# Shaping a nanobody against the sigma factor rfaY

A protein surface made of helices and loops poses a mixed chemical problem: a binder must cover nonpolar groups while replacing the water it strips from charges and exposed backbone. Here the target is the probable RNA polymerase sigma factor rfaY from Pirellulaceae, and the binder is a 113-residue nanobody.

Target sequence: MNTNTPTAVLAAQWVRAQPAVAAFITSMIPDFHDAEEILQQTAVTATEKFAEYDSERPFIAWAIGLARIEALRFRQSRGRDRHVFDSEMLDLMAEAVEQEHKQAAEVRTALKTCLQKTSGRVRQVHELHYGKGMTPRAIAQHLATTENSIFVALHRARNVLRQCIGQQLSRNEA

Starting nanobody: DVQLVESGGGLVQPGGSLRLSCAASESTFVRFAIAWYRQGPGEQRELVAVINSYGFTSYADSVKGRFTISRDNAKNMVYLLMSNLRPEDTAVYYCNRKRRGPWGQGTQVTVSS

The two are predicted to dock like this:
Amino acid sequence: MNTNTPTAVLAAQWVRAQPAVAAFITSMIPDFHDAEEILQQTAVTATEKFAEYDSERPFIAWAIGLARIEALRFRQSRGRDRHVFDSEMLDLMAEAVEQEHKQAAEVRTALKTCLQKTSGRVRQVHELHYGKGMTPRAIAQHLATTENSIFVALHRARNVLRQCIGQQLSRNEA
Amino acid sequence: DVQLVESGGGLVQPGGSLRLSCAASESTFVRFAIAWYRQGPGEQRELVAVINSYGFTSYADSVKGRFTISRDNAKNMVYLLMSNLRPEDTAVYYCNRKRRGPWGQGTQVTVSS
Repeated sequence: MNTNTPTAVLAAQWVRAQPAVAAFITSMIPDFHDAEEILQQTAVTATEKFAEYDSERPFIAWAIGLARIEALRFRQSRGRDRHVFDSEMLDLMAEAVEQEHKQAAEVRTALKTCLQKTSGRVRQVHELHYGKGMTPRAIAQHLATTENSIFVALHRARNVLRQCIGQQLSRNEA
Repeated sequence: DVQLVESGGGLVQPGGSLRLSCAASESTFVRFAIAWYRQGPGEQRELVAVINSYGFTSYADSVKGRFTISRDNAKNMVYLLMSNLRPEDTAVYYCNRKRRGPWGQGTQVTVSS
């Protein structure tokens, strides 16, 4: 049994979890500098709260829960007016990681596959938002449409993606 | 579902020391983060210290530098060593898994001259 120091244990767990945590944050917060700030704050919070971590729970799921809280705090401090990101999408991704017992790479692959099954404006808007990190305002300007149209497209895509990811991950189980 | 029993409280003078014990009945205890809480007269229960299964610890600001939490997983025990005690440390002390009820009887610590 490895009896590493508490600091070494935390560092090893964080290194393994960080790609999944970063992917989670960027799915909500398209601005690179904002997402990086949230990731850094999540790492700080994980250090501060590691004493409360039960090892019965997967560390990645715990860390994603912290990232959800940090992202919500970040949005509140900025006084967001037109925000389509909500706790439902955050919970969807966190649940997929924990419930399916899959690594972040598998969840991301399922998401990528599911995005290819969407079409038209909905697919285009999601690729600009998640792939390019564009805000809904920037997407609306880029596509010469309203922010409300972008919010509607993102909402529809979230629902389609939720169902698709669940099906994709369930089918990969024999 | 883990039964936790507190002990080690008592009457002590300011500046004194006490060691509280938290005993568990089940071997799965070694995986849990265990916390000490305290509740003074007419006050709400407050977190004092916590330790996870890897030995990482965290303390309330009011007790940092004076209290030390530790665990002995072979004995299913968690301890709170309280040093340089002050009258405001007077409370019933409880150990629990992250505020998850039910709470035990607790152990009374009284700091008075």

All structures and effects of sequence changes are computed predictions, not measurements. Numbering is sequential along each chain rather than by an antibody scheme. Swaps are always in the binder, and each mutant is made from and compared with the parent, the best design so far.

## CDR2 and the neighbouring loops

The starting nanobody has no reliable predicted pose, so its residues have no assignable partners. The first mutant, V50Y/Y54I, enlarges one CDR2 side chain and removes the ring from another. Predicted binding deteriorates. The pose stays uncertain, leaving no contacts to explain why.

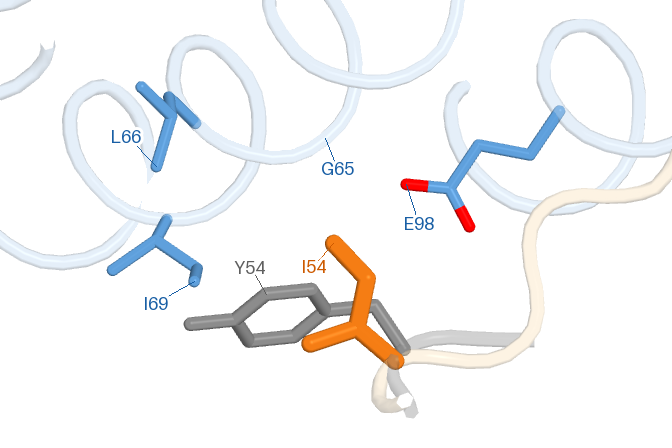
Y54I near target L66, I69 and E98, with the old binder laid onto the new pose; old side chains are gray, new ones orange and target residues blue. The close-ups each come from a single predicted structure, whose polar contacts are dashed; the description keeps to bonds found in a majority of the models.

Y54R/R97Y moves a positive charge from CDR3 to CDR2, and a tyrosine the opposite way. The model suggests lower affinity than the parent's, again without a settled pose.

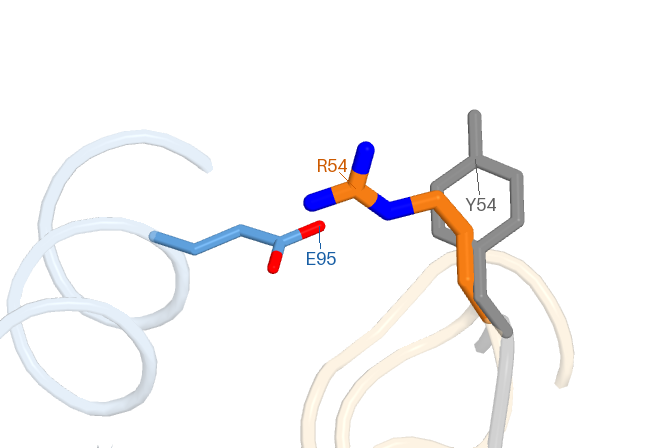
Y54R near target E95, with the old binder laid onto the new pose.

F32K/N52M puts a charge in CDR1 and replaces a CDR2 amide with a nonpolar chain. This mutant is expected to associate less readily. Its placement is unresolved, and neither swap can be blamed alone.

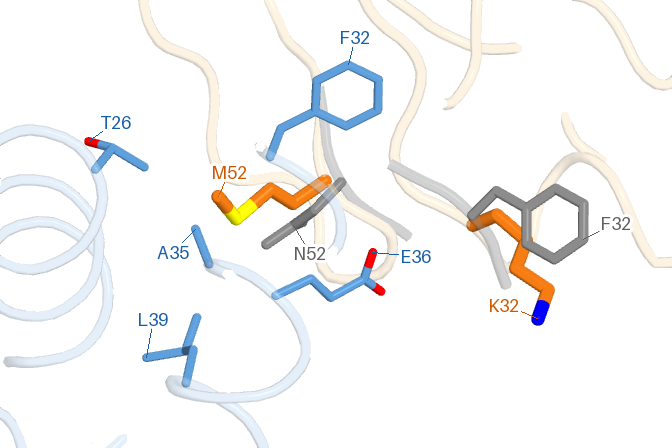
N52M and F32K near target T26, F32 and E36, with the old binder laid onto the new pose.

Upon Y54G/G55R/R97F, which remodels the CDR2 tip and makes a CDR3 position aromatic, the complex is predicted to form less readily. No dependable interface appears. All three mutants lacking binder Y54 have fared worse, though each carries other swaps.

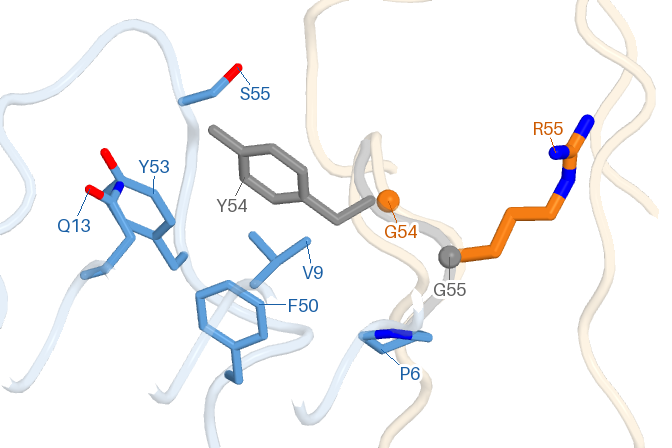
Y54G and G55R with target V9, F50, Y53 and S55.

F32G/F56Y removes a CDR1 ring and adds a hydroxyl to one in CDR2. Computed binding weakens, and the pose is too doubtful to suggest a cause.

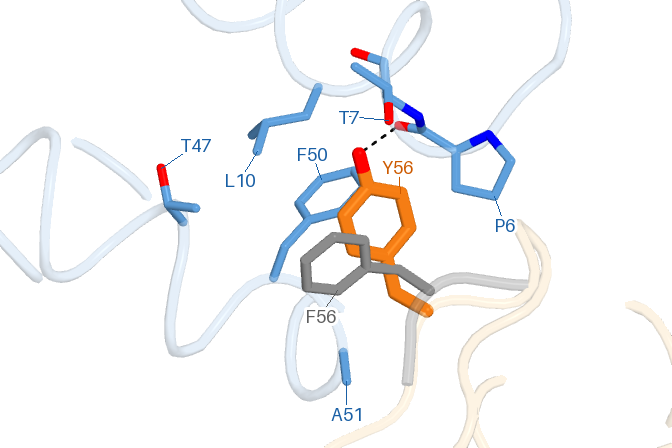
F56Y with target P6, L10, T47 and F50.

R31T/N52D/G55T removes a positive charge from CDR1 and adds an acid and a threonine to CDR2. Modelled affinity ends up lower. With no trustworthy pose here either, the starting sequence remains the parent.

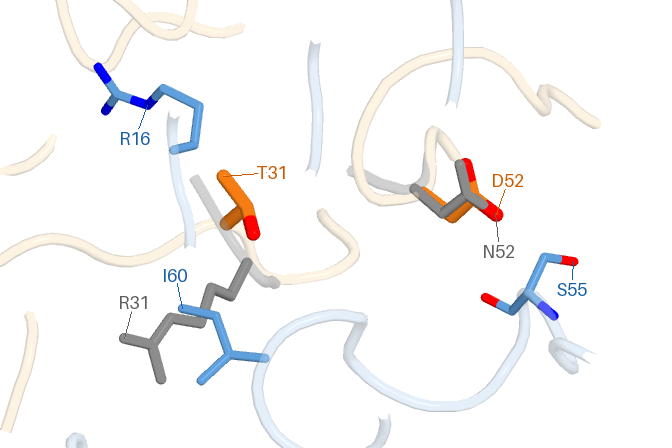
N52D and R31T near target R16, S55 and I60, with the old binder laid onto the new pose.

## Binder positions 30, 56 and 57

V30R/F56Y changes a CDR1 valine and a CDR2 phenylalanine, neither with known partners. The mutant is predicted to associate more readily and becomes the parent. A defined pose emerges: binder Y56 lies against target P6, F50 and A51 and hydrogen bonds to the backbone of target T5 and P6, while binder R30 makes no lasting contact. Tyrosine plausibly suits this patch by covering nonpolar surface while satisfying backbone polar groups. Yet F56Y gave no gain alongside F32G, so its effect is not isolated.

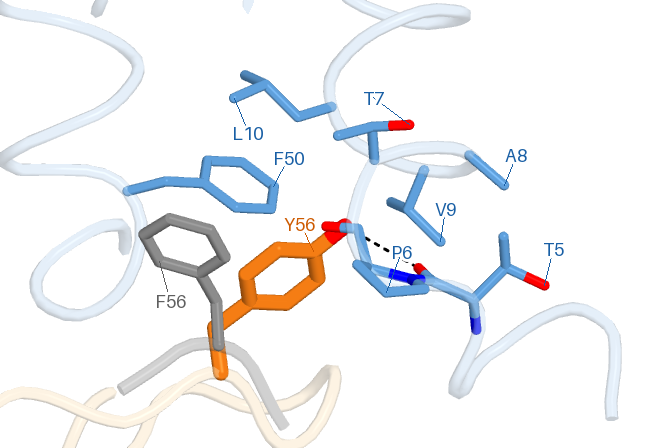
F56Y with target T5, P6, L10 and F50.

R30V/T57P restores valine at that non-contacting position and replaces a CDR2 threonine that only grazes target A51. Upon these swaps, the modelled complex forms more readily, and both are kept. Neither residue gains a contact, but binder N52 now rests against target F50, and binder Y56 trades its hydrogen bond to the target P6 backbone for one to the T47 backbone. Proline may restrain CDR2 in a useful shape, although the reversion could also contribute.

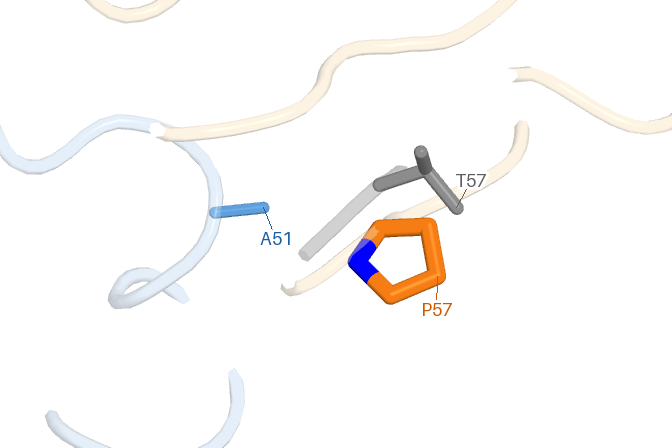
T57P beside target A51.

## The target's acidic stretch

R31H changes a CDR1 arginine whose backbone hydrogen bonds to target S55 and which leans on target E56. Predicted binding improves, giving a new parent. Histidine keeps those contacts and adds a hydrogen bond to S55, although binder R97 loses its salt bridge with target E56. A compact polar ring probably fits beside the serine better than a long, flexible chain.

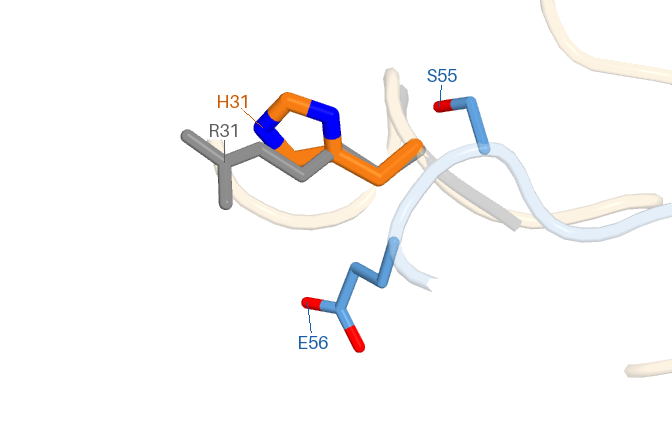
R31H with target S55 and E56.

F32K/S58R/R97H alters all three loops. In the parent, binder F32 lies against target E56, binder S58 skims target A51, and binder R97 forms a salt bridge with target D54. The model suggests higher affinity, and all three swaps are carried forward.

Binder K32 now pairs with target E56. Binder R58 pairs with target E52 and hydrogen bonds to the target E48 backbone, while binder H97 touches and hydrogen bonds to target D54. Binder K98 shifts its salt bridge from target E52 to D54 and gains a hydrogen bond to the E52 backbone; binder R100 also pairs with D54. Better charge matching is the likely reason, but no single swap can claim it, and F32K was earlier part of a weaker mutant.

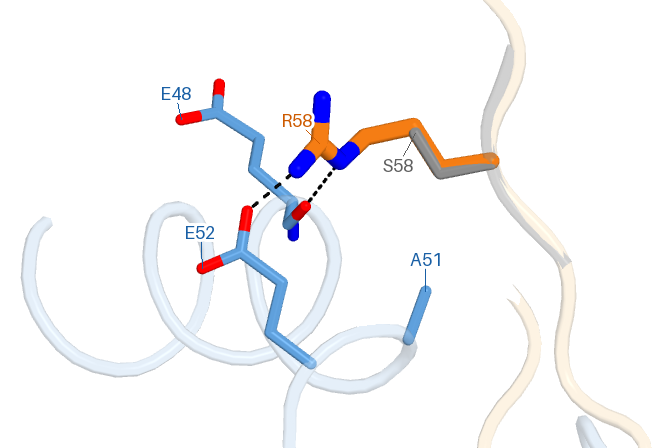
S58R with target E48, A51 and E52.

## Contacts along target residues 48 to 55

N52G/Y54F trims two CDR2 residues. Binder N52 contacts target F50 and A51 and hydrogen bonds to the backbone of both, while binder Y54 nestles against target V9, F50, Y53 and S55. The mutant is expected to associate far less readily, and its pose becomes uncertain. Glycine removes an amide and may loosen the loop, but the missing tyrosine hydroxyl could matter too.

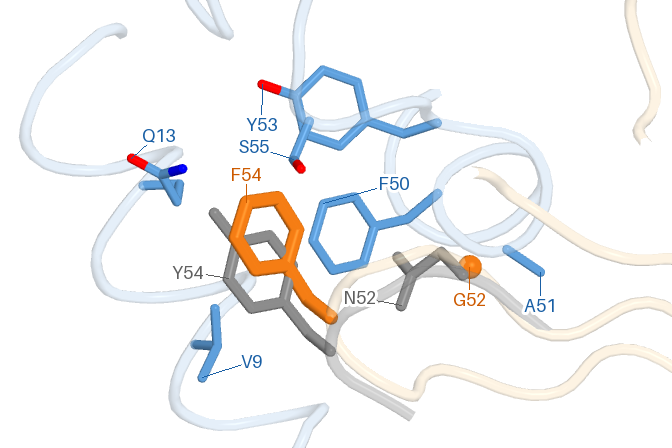
Y54F and N52G near target V9, F50, A51 and Y53, with the variant laid onto the parent's pose.

A33N/K98H changes a CDR1 alanine that touches target E52 and hydrogen bonds through its backbone to target D54, together with the CDR3 lysine that engages both residues. Upon these swaps, the complex is predicted to form much less readily, with no reliable pose. Asparagine may crowd a close approach, and histidine lacks lysine's reach and dependable charge; either could be responsible.

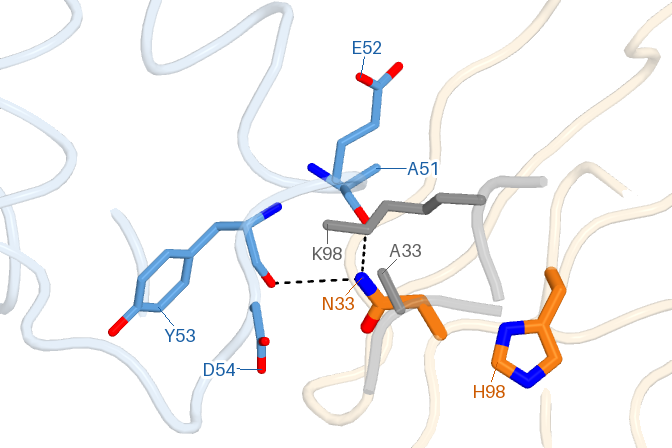
A33N and K98H with target E52, Y53 and D54.

R58K replaces the arginine that links to target E52 and the E48 backbone. Computed binding remains comparable, and the parent is retained. Lysine keeps the backbone hydrogen bond but not the salt bridge, which suggests that this particular ion pair adds little.

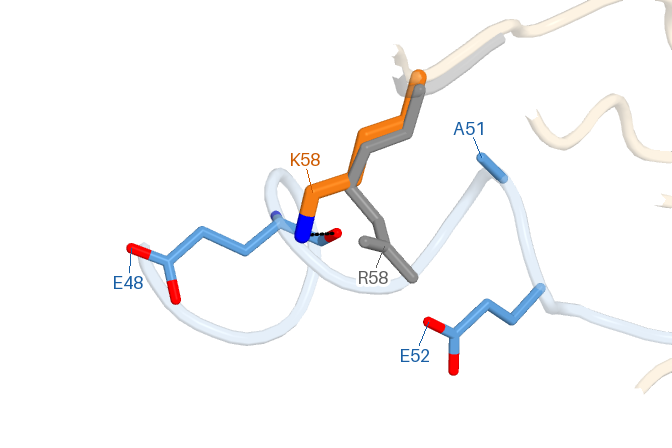
R58K with target E48, A51 and E52.

A33G/V50Y/R58H changes the same alanine and arginine, plus a CDR2 valine seated against target A51 and E52. The model suggests far lower affinity and no longer places the binder with confidence. Tyrosine may be too bulky at position 50, consistent with the first mutant, but the lost methyl at 33 and the shorter side chain at 58 are also candidates.

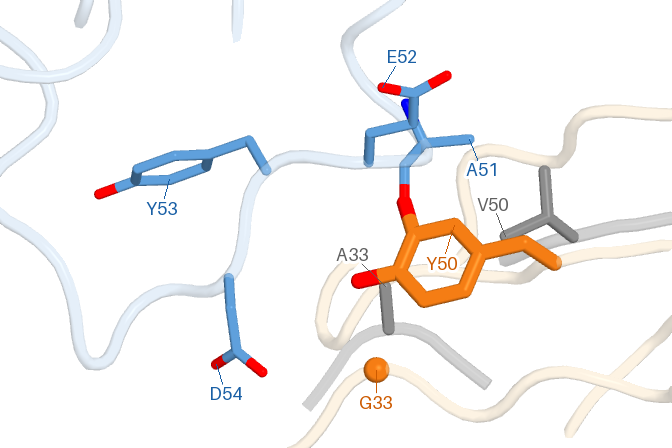
V50Y and A33G with target A51, E52 and D54.

S53K replaces a CDR2 serine that hydrogen bonds to target S55. This mutant is predicted to associate far less readily. Lysine touches S55 without the hydrogen bond, binder H97 loses hold of target D54, and binder K98 loses its bond to the target E52 backbone. The long chain probably disturbs the fit beyond its own position, even with acidic residues nearby.

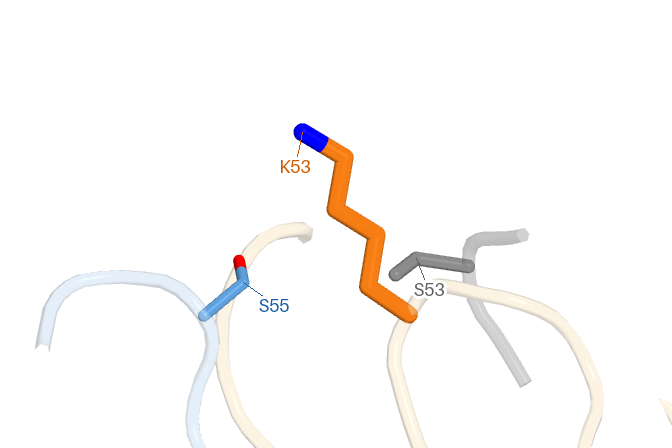
S53K beside target S55.

## What the target asks of a binder

The best design carries R31H/F32K/F56Y/T57P/S58R/R97H. It has a confidently modelled interface and is predicted to bind far better than the start.

Final nanobody: DVQLVESGGGLVQPGGSLRLSCAASESTFVHKAIAWYRQGPGEQRELVAVINSYGYPRYADSVKGRFTISRDNAKNMVYLLMSNLRPEDTAVYYCNHKRRGPWGQGTQVTVSS

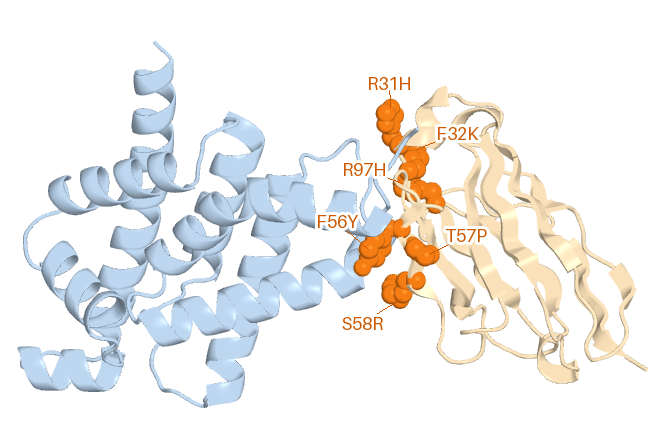
The final complex, with the target pale blue, the binder pale orange and side chains that differ from the start as orange spheres.

The predictions favor aromatic cover for the target's nonpolar patch: binder Y54 against target V9, F50 and Y53, and binder Y56 against target P6, T7, L10, F50 and A51, with a hydrogen bond to the T47 backbone. Proline at binder position 57 may support this arrangement.

Along the target's acidic stretch, they favor basic or hydrogen-bonding side chains: binder K32 for target E56, and binder H97, K98 and R100 for target D54. Arginine and lysine serve about equally at binder position 58. Between these regions, compact polar residues are preferred, with binder H31 and S53 meeting target S55 and binder N52 bonding to the backbone of target F50 and A51.

The clearest thing to avoid is lysine at binder position 53, a sign that positive charge helps only where it fits. Resizing binder A33 or V50, trimming N52 or Y54, and replacing K98 also look unfavorable in the predictions, although each was tried only alongside other swaps.